Mutating a nanobody against Bartonella Killer protein

The nanobody covered a largely helical patch on Killer protein from Bartonella. Aromatic and aliphatic side chains from two helical stretches made up much of this surface, with polar and charged groups and the protein's N-terminus alongside. All structures and binding effects here came out of a predictive model, and none was measured at the bench.

Target sequence: MAIVSFKHKGLKLFFETGSHKGIQSAHAKKLANILVILDTISSPEQVTIKSYRLHALTGDLKGYWSMRVSANWRVTFRFIGTDIELVDYQDYH

Starting nanobody: DVQLQASGGGSVQAGGSLRLSCVASQNIDSFPYMGWYRQVPGSQRERVALIKNDKPFYAGSVEGRFTISRDNAKNSIYLQMNNLKPEDSAVYYCRAAFNGMYWGQGTQVTVSS

Computed backbone of the complex, before any changes:
């Protein structure tokens, strides 16, 4: 029940140190809350806050999940057992 | 912002015990995430123990030897470290996340063989 890897280097740095260097500072509080959730859950049903809009992705990203940071920004990730891998932070339209 | 102050480090022989304390500058009753990390010079900080929503979680290397606890009346969390080993030597930091990420000042733990 932990994050074991990141795709996004700036998000990794934020999680490990609190630095905003590689993220938007306006997202910092939301990202902190999302990362705490990801570091502590073992399954998707443990995400109960509806405003995060947790949902499974399809197509080329089948097996990944998405949580909403803002209107256009998402955190995406994949479960590996009860852990979370490949955490990414990106602009979606 | 939340300020965190860690204390209780020191030097002990292998097999000994220490108790770390972390005091928060505000009420922690609603904090969903608090824990302890440690860092050896030249390495990244690693998670040692975490309380999430009053449930404890431990790194495999410390499970059965360390106990994390929370005292909301004192705005504090603790790490009871038993059967200490030389590889437990590190700077220990407390961490909280609640509308942000916060780190305490480190406290040094040194375990001699």
């Amino acid at each position: 029940m932990a994050i074991v890897s990141f795709k996004h280097k700036g998000l990794k740095l934020f999680f490990e140190t609190g630095s905003h260097k590689g993220i938007q500072s306006a997202h910092a509080k939301k990202l902190a809350n999302i990362l705490v959730i990801l570091d502590t859950i073992s399954s998707p049903e443990q995400v109960t806050i509806k405003s995060y809009r947790l949902h499974a992705l399809t197509g080329d990203l089948k097996g990944y999940w998405s949580m909403r940071v803002s209107a256009n920004w998402r955190v995406t990730f994949r479960f590996i057992g009860t852990d979370i891998e490949l955490v990414d932070y990106q602009d979606y339209h | 912002d939340v300020q965190l102050q860690a204390s209780g480090g020191g030097s002990v022989q292998a097999g000994g015990s220490l108790r770390l304390s972390c005091v928060a500058s505000q009420n922690i009753d609603s904090f969903p995430y608090m824990g302890w990390y440690r860092q050896v010079p030249g390495s990244q900080r690693e998670r040692v123990a975490l309380i999430k929503n009053d449930k404890p979680f431990y790194a495999g290397s410390v499970e059965g030897r360390f106990t994390i606890s929370r005292d909301n009346a004192k705005n504090s969390i603790y790490l009871q470290m038993n059967n200490l080993k030389p590889e437990d030597s590190a700077v220990y930091y407390c961490r909280a996340a609640f509308n942000g990420m916060y780190w305490g000042q480190g406290t040094q733990v040194t375990v001699s063989s």

Numbering ran sequentially along each chain, without an antibody scheme. At the start, the binder's CDR3 lay against target F14, F15, K29, A32 and L35, while CDR1 and CDR2 covered target M1, V36, D39 and T40. Binder framework residue R47 formed a salt bridge with target D39 and hydrogen bonds to the backbone of target M1 and D39. A script chose the mutations, always in the binder, and each mutant was built on and compared with the best design so far, the incumbent.

The first mutant was R95W+A97L+M101W, all in CDR3. R95 had lain against target F15 and hydrogen-bonded to its backbone, A97 had grazed target V36, and M101 had nestled among target F14, F15, A32 and L35. This was predicted to be a worse binder than the incumbent. The model could not place it reliably. Crowding or the loss of arginine's bond may have contributed.

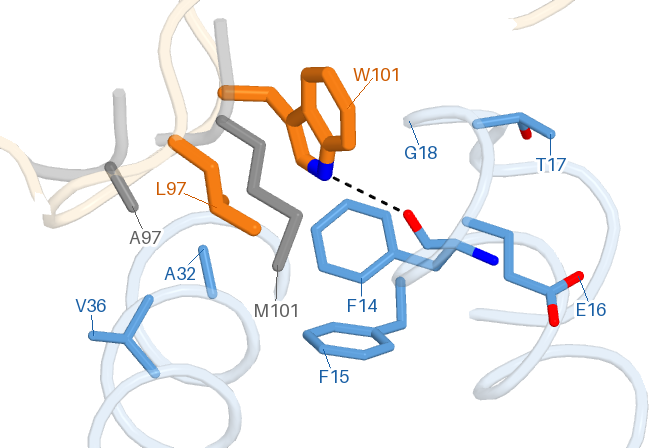
M101W and A97L near target F14, F15, A32 and V36, with old side chains gray, new ones orange and target residues blue. In every panel, a dashed line is a polar contact in that particular model; a bond that most other predictions lack is treated as absent in the text.

Y33N changed a CDR1 tyrosine that rested on target V36 and T40 and hydrogen-bonded to target D39. With it in the sequence, predicted affinity was lower. No dependable pose emerged. Asparagine can form hydrogen bonds, but probably lacked the reach and broad face to cover the valine.

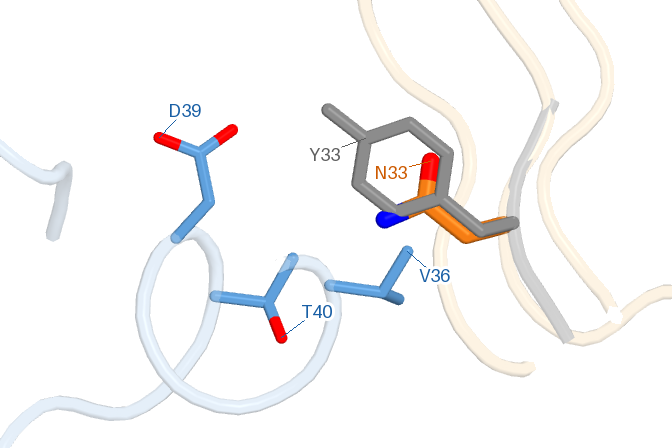
Y33N overlaid on the earlier pose, with target V36, D39 and T40.

Y33F+L50R+G100F altered the same tyrosine, a CDR2 leucine touching target T40, and a CDR3 glycine just brushing target A32. The computed verdict was a severely impaired binder. Its position on the target was uncertain, and the missing hydroxyl, added charge and added bulk could not be judged separately.

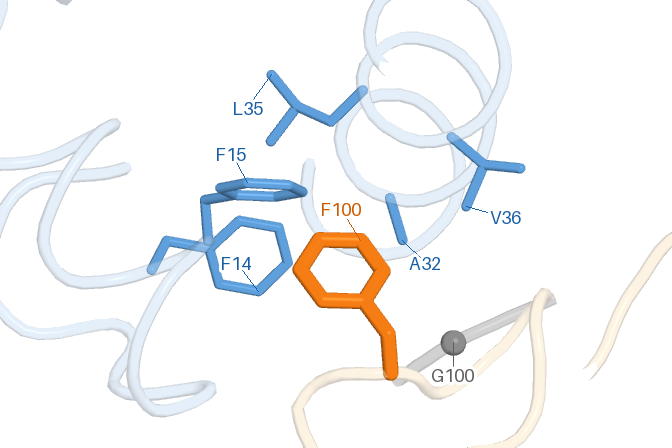
G100F overlaid on the earlier pose, with target F14, F15, A32, L35 and V36.

A97V+G100R enlarged two small CDR3 residues that had only skimmed target V36 and A32, respectively. Against this target, the mutant was predicted to bind far worse than the incumbent. It found no convincing placement. The loop may have needed small residues here for clearance or backbone shape.

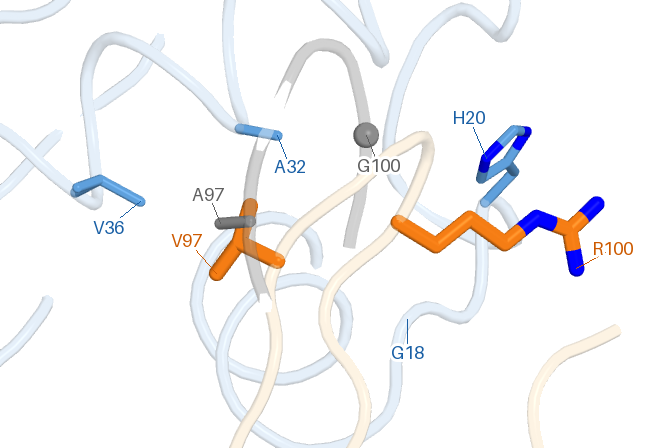
A97V and G100R with target G18, H20, A32 and V36.

L50A+A97Y+N99Q shortened the leucine on target T40, put a ring in place of the alanine near target V36, and lengthened a CDR3 asparagine lying against target K29. Expected affinity fell steeply. The modelled complex was unreliable, leaving both lost packing and crowding as possible causes.

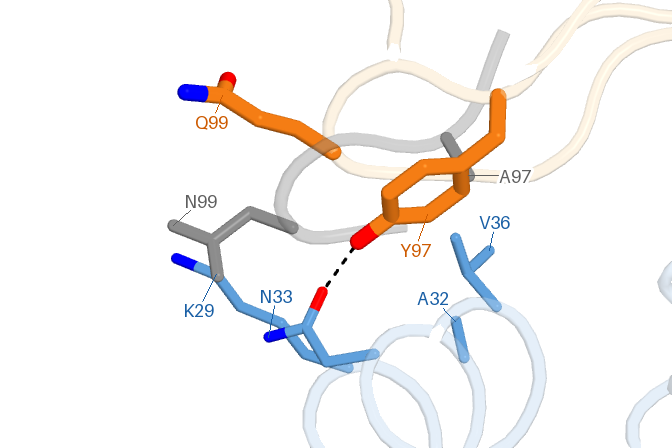
A97Y and N99Q with target K29, A32, N33 and V36.

F57M replaced a CDR2 phenylalanine that leaned on target M1. The model's verdict was a roughly equivalent binder, so the incumbent stayed. Methionine made only glancing contact with target M1 and T40, suggesting that the ring had contributed little.

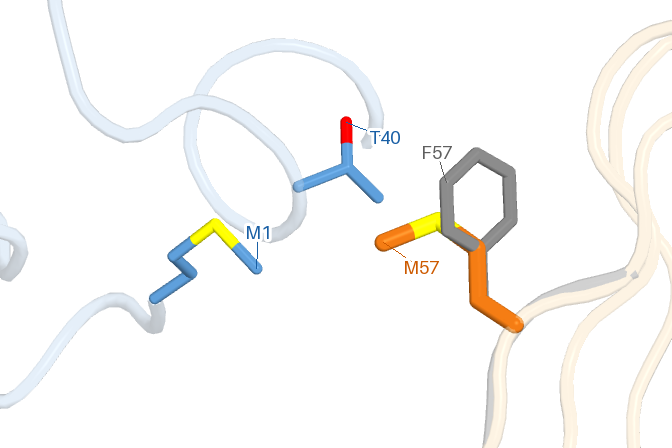
F57M with target M1 and T40, the old binder overlaid on the new pose.

L50I+F57N+N99Q changed the residues touching target T40, M1 and K29, respectively. It was predicted to bind less well than the incumbent. With no trustworthy pose, there were no contacts to explain why these fairly modest changes were costly together.

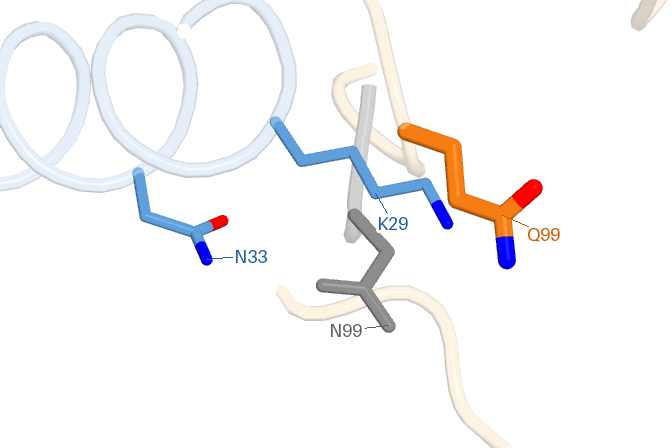
N99Q with target K29 and N33.

F98T+M101F changed a CDR3 phenylalanine with no consistent target contact and the methionine among target F14, F15, A32 and L35. With both in place, predicted affinity was much higher, and this became the incumbent. Binder F101 kept the methionine's partners and also reached target V36, while binder T98 lightly touched target A32 and N33. A rigid nonpolar ring plausibly filled this hydrophobic patch better, though neither mutation was tried alone.

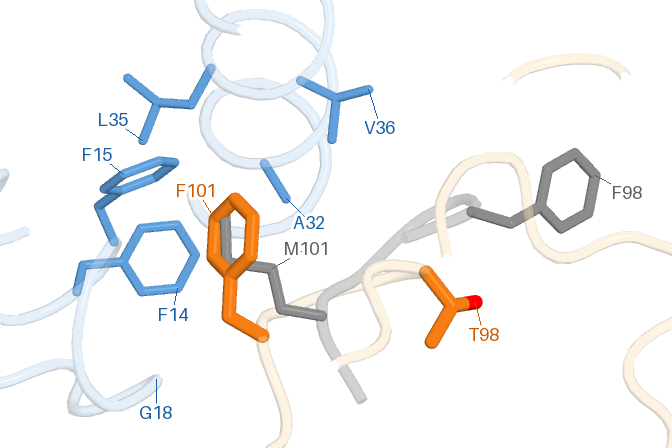
M101F and F98T with target F14, F15, A32, L35 and V36.

N99W put a large aromatic in place of the asparagine against target K29. It was judged a comparable binder in the prediction and was not kept. Tryptophan still lay on that lysine, and binder Y33 gained packing against target D39. The position apparently had room for bulk but little use for it.

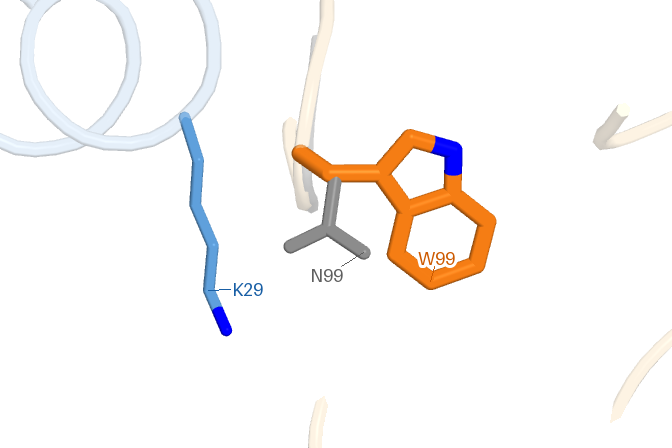
N99W beside target K29.

F101H swapped the ring contacting target F14, F15, A32, L35 and V36 for an imidazole. The model made this a far worse binder than the incumbent. It could not be docked with confidence. Histidine is smaller and more polar, and burying its nitrogens among greasy side chains was probably costly.

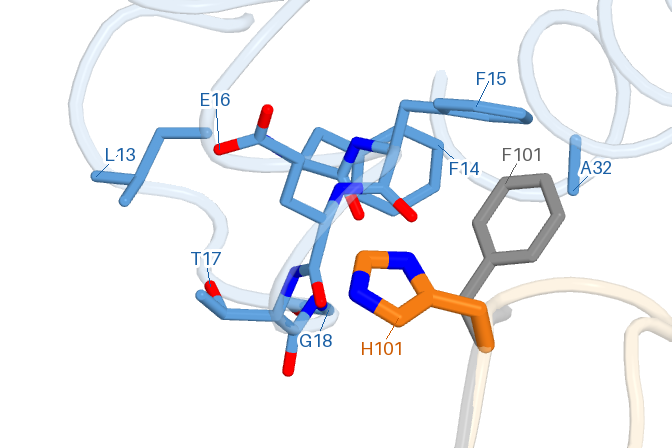
F101H overlaid on the earlier pose, with target F14, F15 and A32.

Y33R replaced the tyrosine that now rested on target V36 and bonded to target D39. Predicted affinity dropped sharply. No reliable pose showed the salt bridge one might have expected with the aspartate. As with asparagine, losing the flat ring over the valine was a likely problem.

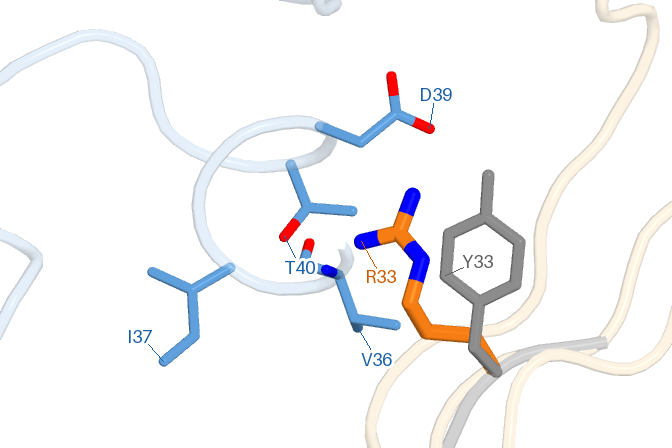
Y33R overlaid on the earlier pose, with target V36, I37, D39 and T40.

R95V removed the arginine that hydrogen-bonded to the backbone of target F15. The predicted verdict was a greatly impaired binder. Valine made no lasting contact with the target. Being short and without a side-chain donor, it presumably could not replace the arginine's long link.

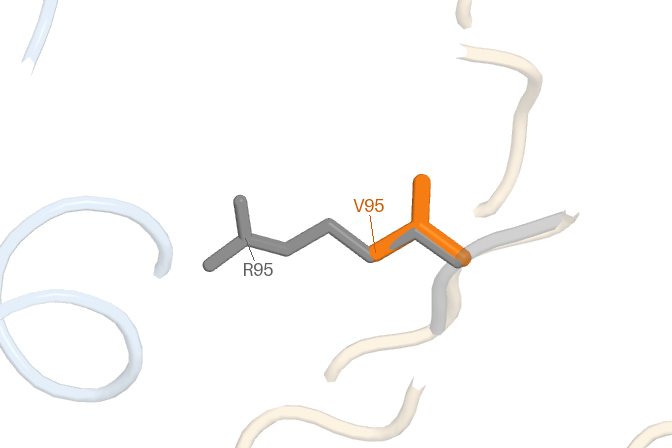
R95V, with the old binder overlaid on the new pose and no target residue close enough to draw.

K52H+N99Q+G100I changed a CDR2 lysine that lay across target V36 and T40 and bonded to the latter, the asparagine on target K29, and the glycine skimming target F14 and A32. It was expected to bind much more weakly than the incumbent. Its placement was unresolved. Losing the lysine's reach or the glycine's compactness could have been responsible.

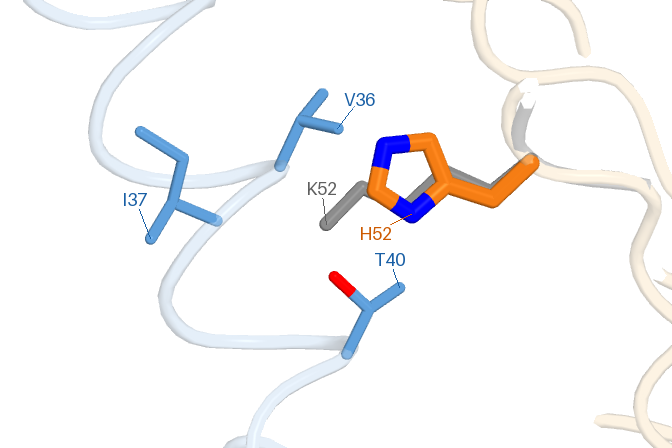
K52H overlaid on the earlier pose, with target V36, I37 and T40.

R95S+N99R changed the arginine bonded to the target F15 backbone and the asparagine beside target K29. Once both were in, computed affinity was far lower. The model settled on no clear pose. Losing R95 had already been costly alone, and a positive charge beside the lysine may have added repulsion.

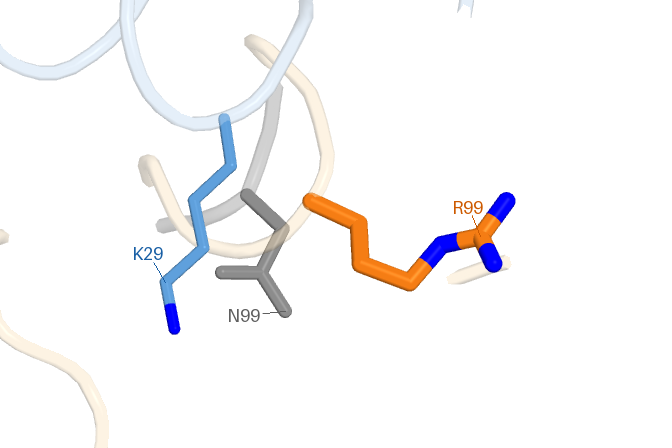
N99R beside target K29.

N53D added a negative charge at a CDR2 position with no regular target contact. The modelled verdict was an improved binder, and it became the incumbent. The aspartate made no stable contact either, and binder K52 lost its hydrogen bond to target T40. The contacts did not explain the gain.

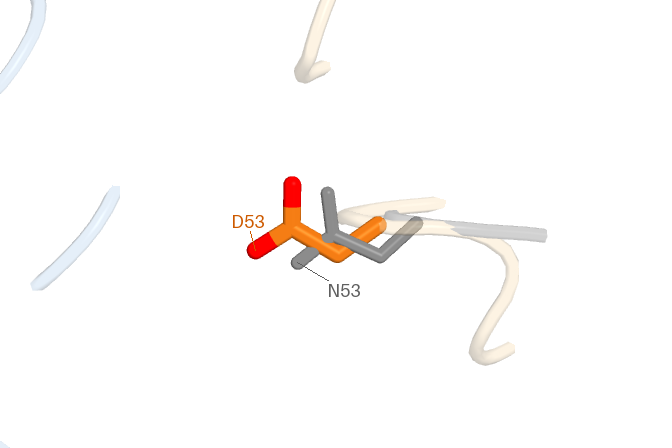
N53D, with no target residue close enough to draw.

P32F+F57Q+N99D changed a CDR1 proline without a persistent target contact, the phenylalanine now touching target M1 and T40, and the asparagine on target K29. Predicted to bind better than the incumbent, it took over. Binder F32 spread across target K29, A32, N33 and V36. Binder Q57 touched target T40 and hydrogen-bonded to its backbone, while binder D99 only grazed target A28 and K29. Binder Y33 lost its bond to target D39. The new packing and backbone bond plausibly outweighed that loss, but no single mutation could be credited.

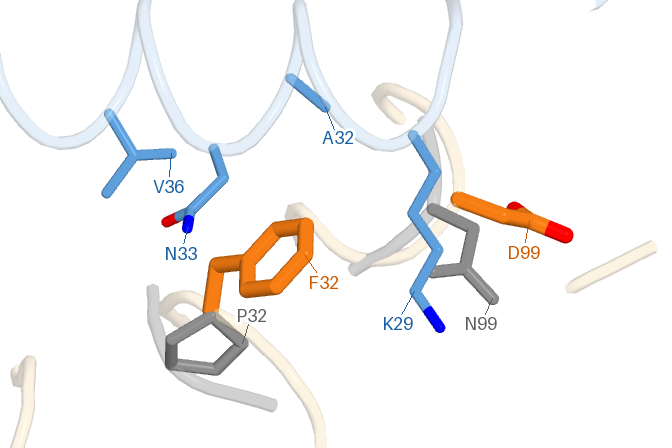
P32F and N99D with target K29, A32, N33 and V36.

Y33D+K52E+G100L replaced the tyrosine on target V36, the lysine on target V36 and T40, and the glycine near target F14 and A32. Predicted affinity was much lower with these in place. No credible pose remained. The new carboxylates may have been repelled by target D39, on top of lost packing and extra bulk in CDR3.

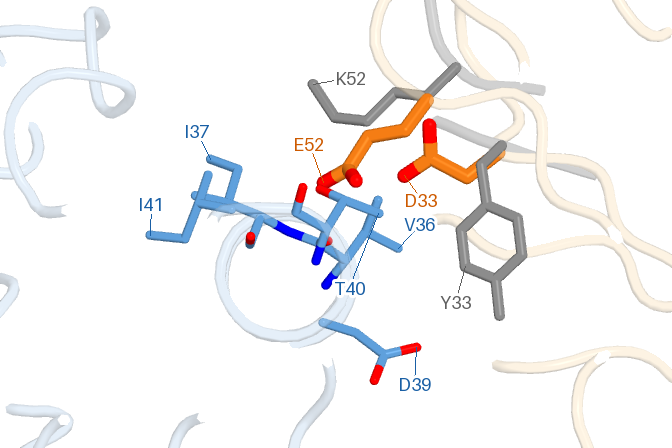
K52E and Y33D overlaid on the earlier pose, with target V36, D39 and T40.

F32L exchanged the ring lying on target K29, A32, N33 and V36 for an aliphatic side chain. The computed verdict was about equivalent, and the incumbent stayed. Leucine kept these partners except target K29, which binder D99 now lay against. Binder Y33 regained its bond to target D39, and binder Q57 lost its packing on target T40. A sizeable hydrophobe seemed sufficient here.

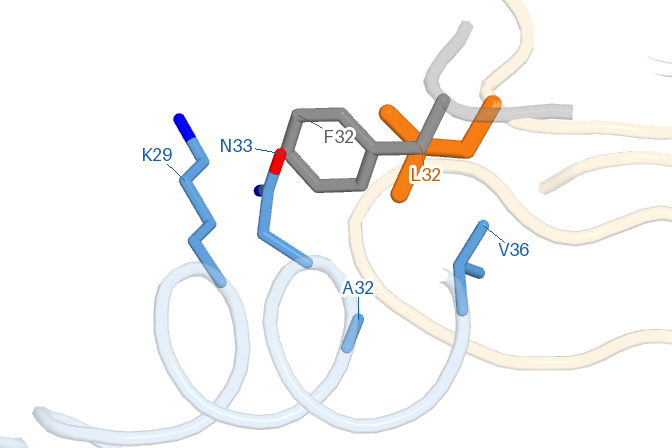
F32L with target K29, A32, N33 and V36.

The best design overall carried P32F+N53D+F57Q+F98T+N99D+M101F. It was predicted to bind far better than the starting nanobody, with a confidently modelled interface.

Final nanobody: DVQLQASGGGSVQAGGSLRLSCVASQNIDSFFYMGWYRQVPGSQRERVALIKDDKPQYAGSVEGRFTISRDNAKNSIYLQMNNLKPEDSAVYYCRAATDGFYWGQGTQVTVSS

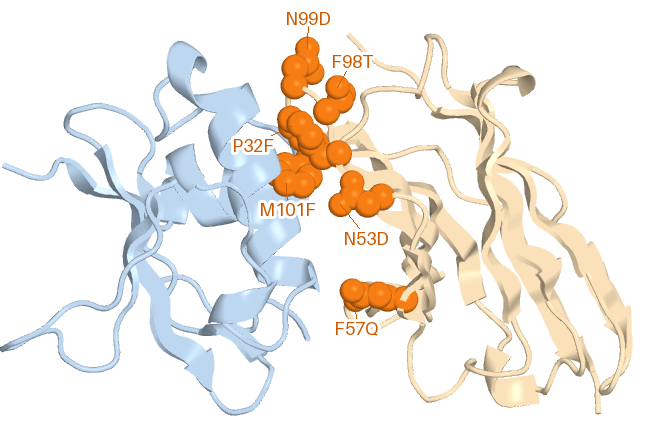
The whole final complex, with the target pale blue, the binder pale orange and side chains that differ from the start as orange spheres.

Taken together, the predictions favored a nonpolar center with hydrogen bonds around it. On the binder, that meant phenylalanine at 101 against target F14, F15, A32, L35 and V36, phenylalanine or leucine at 32 along the same helix as the valine, and tyrosine at 33 over target V36. The tyrosine's bond to target D39 appeared dispensable. Binder R95 was favored for reaching the target F15 backbone, and binder Q57 offered a bond to the target T40 backbone. In the binder framework, R47 paired with target D39 and W103 bonded to the target E16 backbone, though neither was mutated. Binder positions 57 and 99 tolerated some variety, and aspartate at 53 was favored for reasons the contacts did not show.

The predictions argued against histidine at binder position 101, polar or charged replacements for binder Y33, and shortening binder R95. Every mutant that enlarged binder A97 or G100, or replaced binder L50 or K52 beside target T40, also lost predicted affinity. Those changes always came with others, so leaving them alone was the cautious reading.